# A nanobody against staphylobilin-producing heme oxygenase

Target, a heme oxygenase from Bacillales: MFIVTNTIRVKSGHGHELEERFRNPKTVHEFPGFVRMQLLKTQDTTDHEEYVVSTTWEGKEFFEKWVESDSFKGAHAKRRESKEPSTILGNSLHTYEVVVEHLPA

Starting nanobody (VHH): DVQLVESGGGLVQPGGSLRLSCAASGFNLDFAAQGWFRQAPGKEREFIGSIVILLGKTFYAVSEKGRFTISRDNSKNTLYLQMNSLRPEDTAVYYCAANTDILGDGYFHYWGQGTLVTVSS

The site spans target strands (including N6, M37, T55 and G90 to T95), helices (F22, F63 to E68, F72, K73) and loops (K26, S82, E84, I88). The binder starts with CDR1 along the N91 strand, CDR2 against the F63 helix and CDR3 reaching toward M37. Numbering is sequential along each chain and follows no antibody scheme.

Structures and outcomes alike are computed, not measured: each binding label comes from a predicted interface. Every candidate is one swap made on the working design, the best so far, and compared with it.

## Contacts across the CDRs

The G106D variant is likely to bind about as well as the starting design, which stays the working design. In CDR3, G106 makes a backbone hydrogen bond with target S71, whereas aspartate finds no lasting partner. A new salt bridge from binder D101 to target R21 may offset the loss.

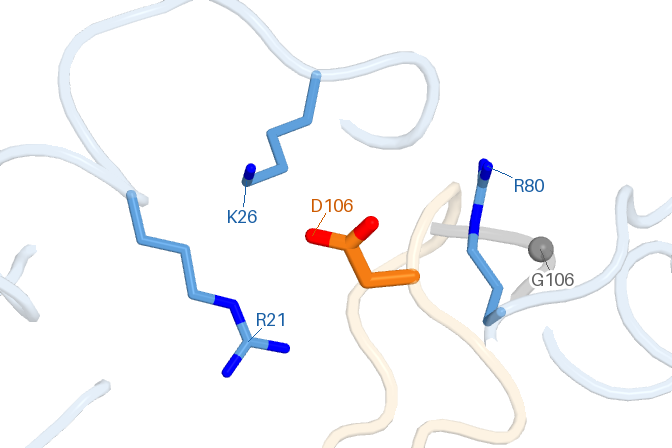
G106D near target R21, K26 and R80 (blue), with the old side chain (gray) overlaid on the pose of the new one (orange). Throughout, dashed lines are the polar contacts of just the one model drawn; a bond that most other predictions lack is treated as absent in the text.

L54D, in CDR2, is predicted to weaken binding. Leucine rests against target F63 and L93. Aspartate leaves F63, touches S92 and hydrogen-bonds to the L93 backbone. The pose shifts and CDR1 loses some strand contacts. Salt bridges gained elsewhere apparently cannot repay this and the lost hydrophobic packing.

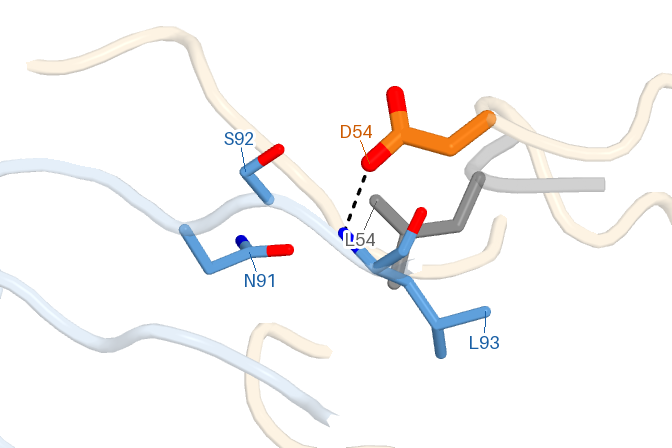
L54D, with the old binder overlaid, beside target N91, S92 and L93.

The computed annotation for D30Y, in CDR1, is affinity-reducing. Tyrosine keeps the contacts with target N91 but loses the packing on S92 and L93 and the hydrogen bond to the L93 backbone. A short hydrogen-bond acceptor probably fits this strand better than a bulky ring.

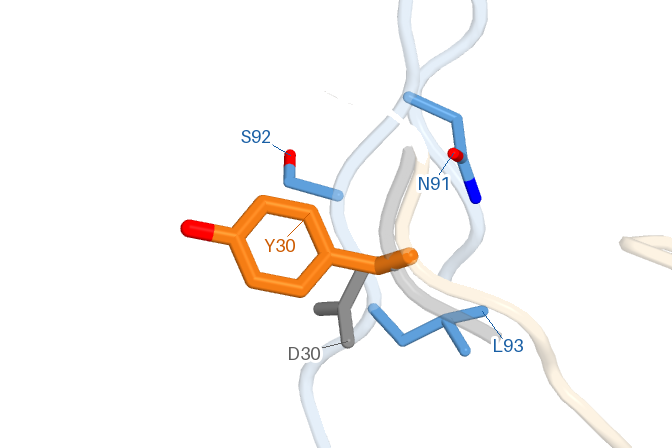
D30Y with target N91, S92 and L93.

The Y107I variant is expected to bind about as well as the working design. The CDR3 tyrosine lies against target K78, while isoleucine holds no consistent contact. Binder F47 picks up target G74, so the K78 contact seems minor or replaceable.

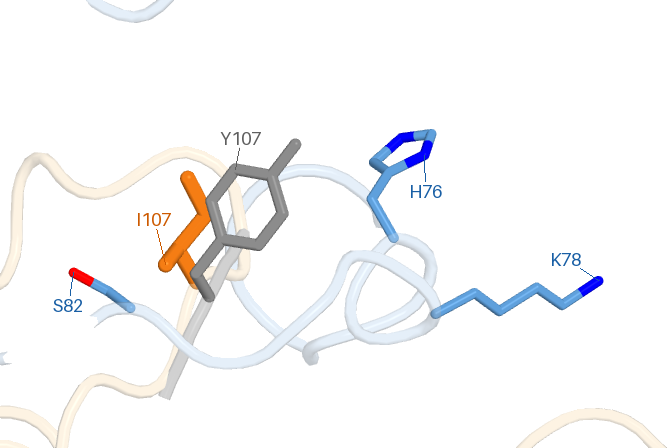
Y107I near target H76, K78 and S82.

## The helix face and the M37 patch

L55V leaves predicted binding essentially unchanged. This CDR2 position keeps target F63 and E64, but the shorter valine no longer reaches V67. Binder V52 and F59 also cover that residue, which may explain the tolerance.

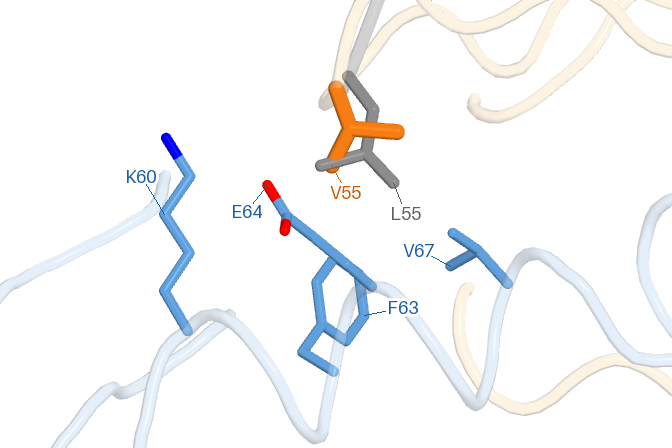
L55V with target F63, E64 and V67.

L103I, in CDR3, is modelled as affinity-neutral. Both isomers touch target F22, K26, V28, M37, V53 and T55. This largely hydrophobic patch appears indifferent to where the side chain branches.

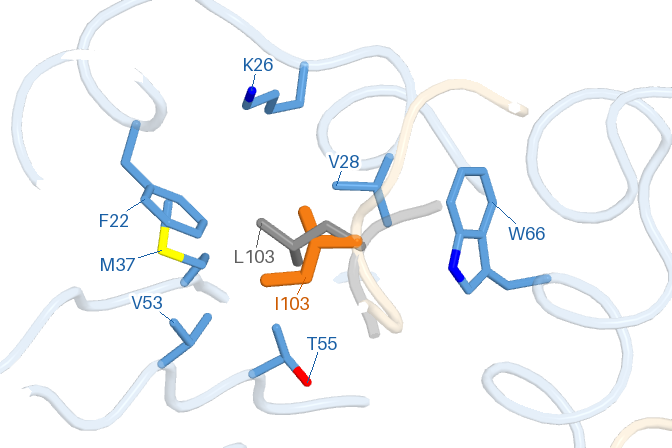
L103I among target F22, V28, M37 and V53.

The F59W variant is likely to match the working design in binding. In CDR2, phenylalanine meets target V67, E68 and K73, while tryptophan keeps only K73. The larger ring adds no partners, and those it loses seem dispensable.

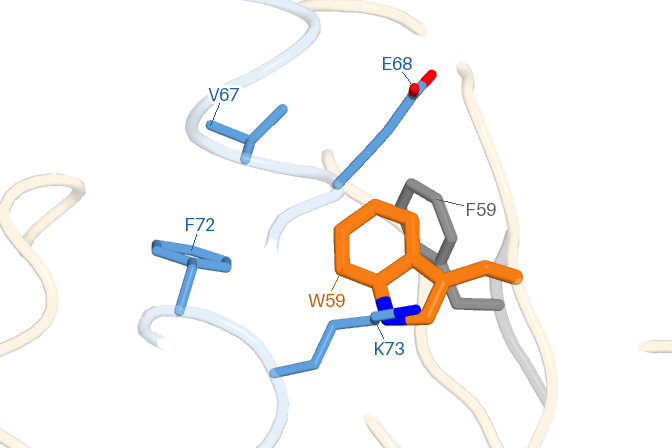
F59W beside target V67, E68, F72 and K73.

L103P has little effect on predicted binding. Proline keeps target V28, M37 and T55, gives up F22, K26 and V53, and adds W66. Its neighbours may compensate: binder D101 gains a hydrogen bond to target N6, and binder I102 also reaches W66.

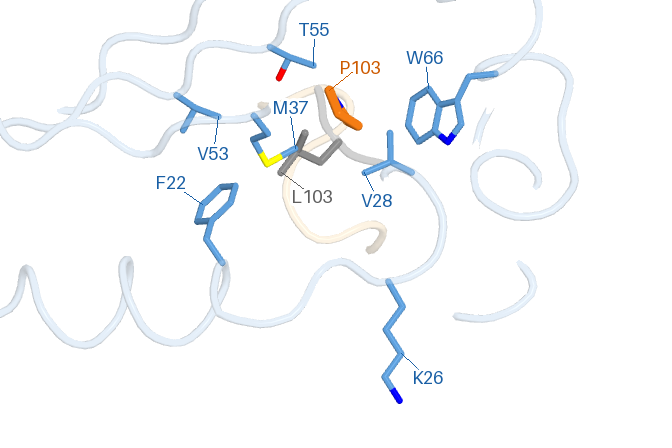
L103P among target V28, M37, T55 and W66.

The computed annotation for F59N is affinity-neutral. Like tryptophan, asparagine retains only target K73, while binder K57 and I102 take up packing on target E68 and V67. Position 59 apparently does not need a ring.

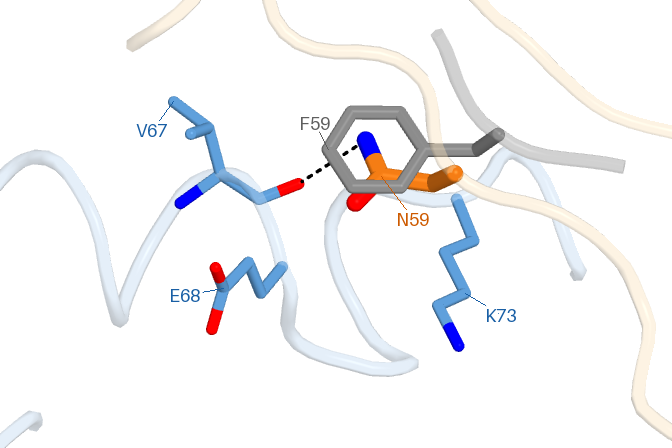
F59N with target V67, E68 and K73.

The L103W variant is expected to bind about as avidly as the working design. Tryptophan keeps target M37 and V53 and trades leucine's other partners for V4 and N6 on the sheet. There seems to be room for bulk, but no reward for it.

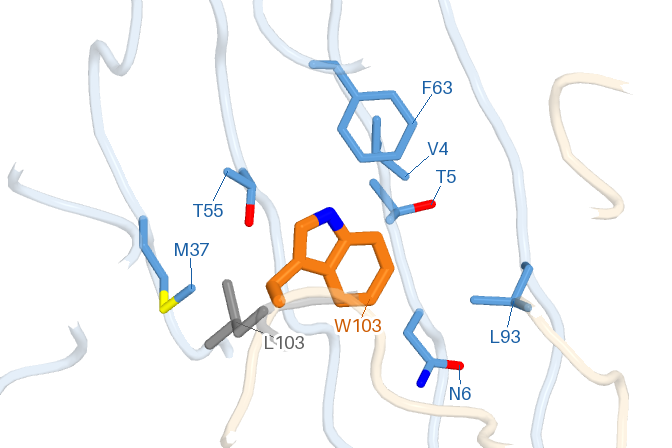
L103W near target V4, N6, M37 and T55.

L103F leaves modelled binding about the same. Phenylalanine holds target M37 and T55 and exchanges the rest for V4 and F63. With isoleucine, proline and tryptophan also neutral, position 103 appears to accept many nonpolar shapes. Leucine stays.

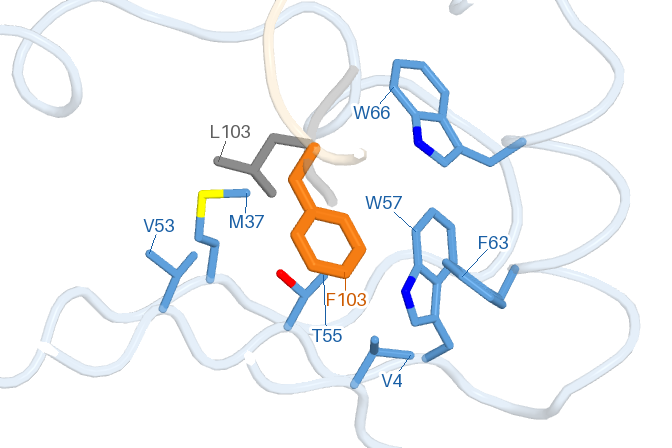
L103F among target V4, M37, T55 and F63.

## Around target S71, F72 and L93

A32G, in CDR1, is predicted to be strongly affinity-reducing. Alanine only grazes target L93, yet with glycine the complex cannot be placed reliably. So faint a contact does not explain the result, though glycine's flexibility may unsettle the loop.

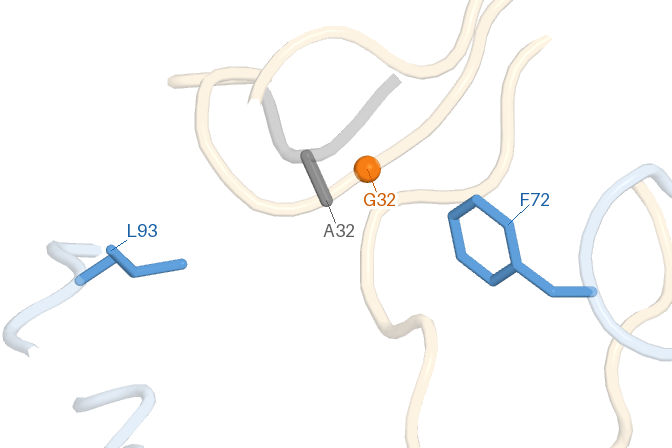
A32G near target F72 and L93.

The G106N variant is likely to bind much as the working design does. Asparagine replaces glycine's backbone hydrogen bond to target S71 with packing on that residue, and binder H109 gains target R80. As with G106D, the hydrogen bond looks expendable.

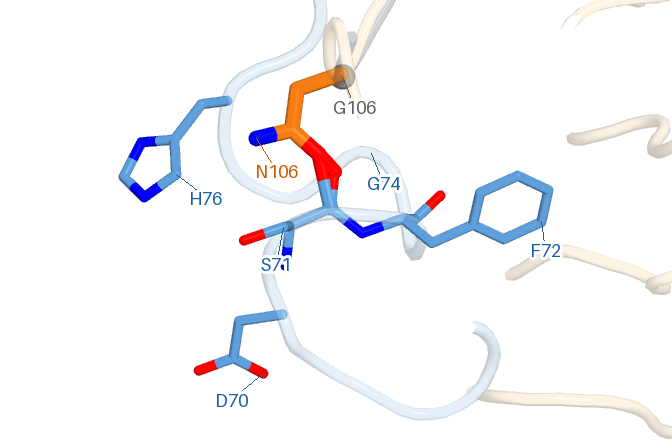
G106N beside target D70, S71 and F72.

D101E, in CDR3, makes no clear difference to predicted binding. Aspartate merely brushes target F72, and glutamate brushes N6 as well. Lengthening the acid gives it no firm partner, and the working design is still the starting sequence.

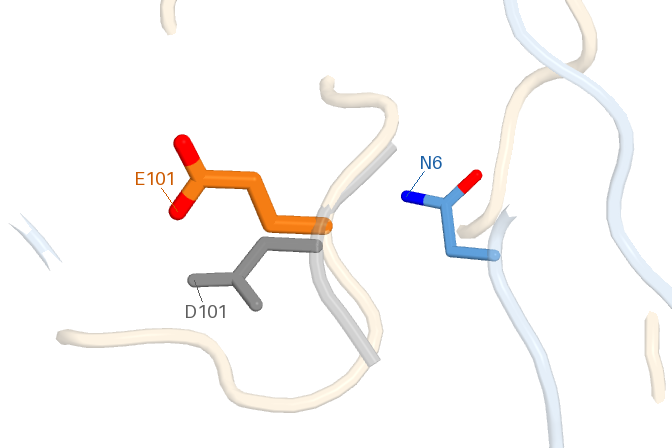
D101E with target N6.

The computed annotation for A32L is affinity-enhancing, and the swap enters the working design. Leucine adds only a light touch on target F63 to alanine's on L93, but the pose shifts. Binder K57 moves its salt bridge from target E68 to E64, binder T100 hydrogen-bonds to target E84, and binder D101 gains a backbone hydrogen bond to target N6. Binder N28 loses its bond with target N91, and binder F59 leaves target K73. The benefit plausibly comes from reseating the loops more than from leucine's own contacts.

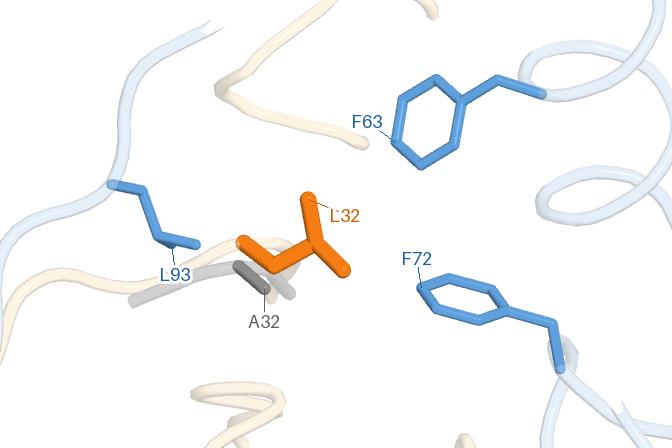
A32L near target F63, F72 and L93.

## CDR3 and the E84 loop

The Y110K variant is likely to bind about as well as the working design, which now carries L32. Tyrosine lies against target E84 and hydrogen-bonds to it, while lysine forms a salt bridge instead. The exchange looks even, perhaps because pairing charges costs both some of their hydration.

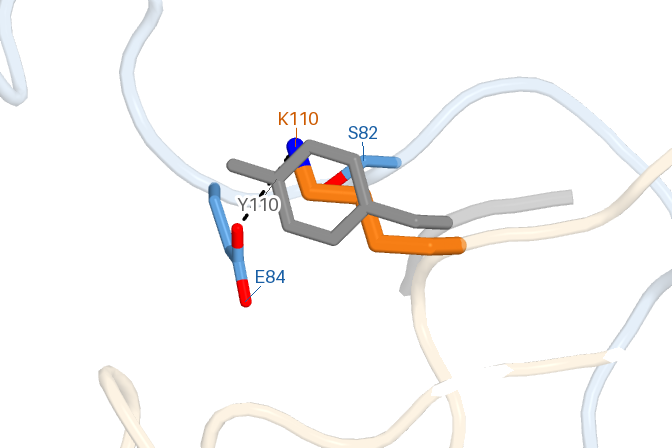
Y110K with target S82 and E84.

I102R is predicted to weaken binding. In the current pose, isoleucine sits among target I8, E84, I88 and N91. Arginine gains a salt bridge with E84 but loses N91. Binder L103 also loses target E84, and binder H109 its hydrogen bond to the target S82 backbone. A long, charged side chain probably suits this partly hydrophobic spot poorly and disturbs its neighbours.

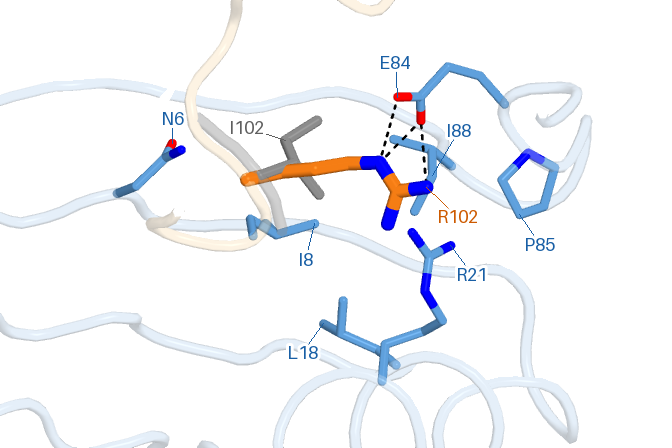
I102R among target I8, E84 and I88.

## Between the sheet and target W66

D101Y is modelled as affinity-enhancing and is carried forward. Tyrosine keeps the backbone hydrogen bond to target N6, adds a hydrogen bond to T55, and packs against W66 and L93. Binder T100 gains a backbone hydrogen bond to target N91, while binder H109 loses packing on target S82. A ring with a polar tip seems to serve this mixed surface as neither acid does.

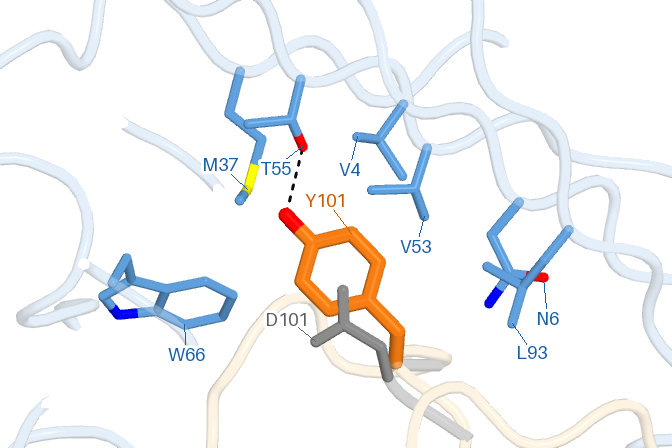
D101Y with target N6, T55, W66 and L93.

The L32E variant is likely to bind far less avidly than the working design. With Y101 present, L32 rests on target F72, whereas glutamate only skims W66, V67 and L93. Binder T100 and Y101 lose their backbone hydrogen bonds to target N91 and N6, respectively, and binder F59 loses target V67. A charge in these nonpolar surroundings probably disturbs the seating of the other loops.

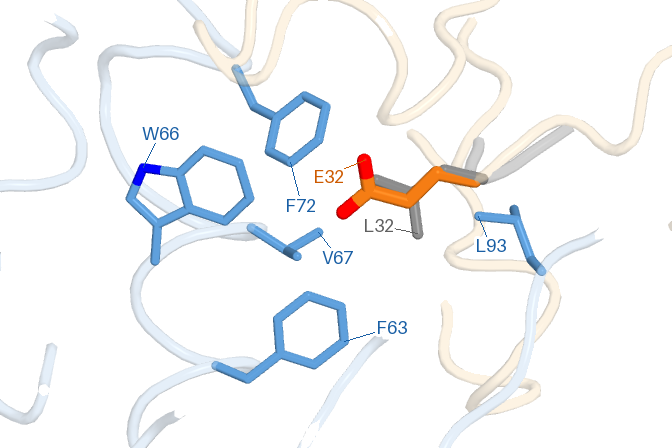
L32E near target W66, V67, F72 and L93.

## The whole interface

The best design carries A32L and D101Y. It is predicted to bind far better than the start, with moderate confidence in the modelled interface.

Final sequence: DVQLVESGGGLVQPGGSLRLSCAASGFNLDFLAQGWFRQAPGKEREFIGSIVILLGKTFYAVSEKGRFTISRDNSKNTLYLQMNSLRPEDTAVYYCAANTYILGDGYFHYWGQGTLVTVSS

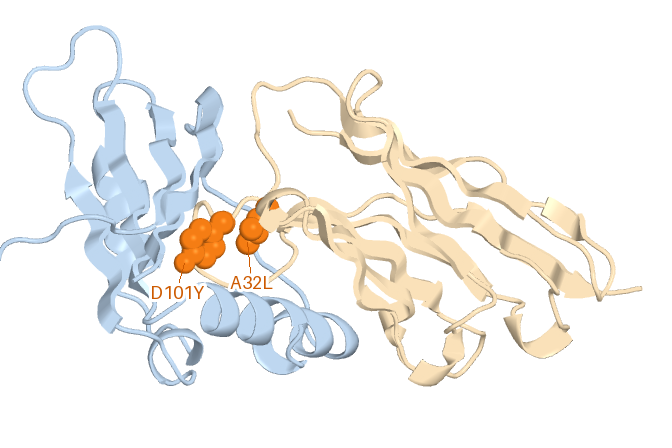
The final complex, with the target pale blue, the binder pale orange, and the A32L and D101Y side chains as orange spheres.

The predictions favor nonpolar side chains facing target F63, W66, F72 and L93, supported by hydrogen bonds to the strands. On the binder, that means leucine at 32 against target F72, and tyrosine at 101, which combines packing with a hydrogen bond to target T55. They also favor keeping a short acceptor at 30 for the target L93 backbone, an aliphatic side chain at 54 for target F63 and L93, and another at 102 for target I8 and I88.

Binder positions 55, 59, 103, 106 and 107 tolerate the swaps tried, though only the starting background is sampled, and 110 accepts lysine in the L32 background. The predictions disfavor glycine at 32, a bulky ring at 30, and the charges tried at 32, 54 and 102, even where a new salt bridge forms.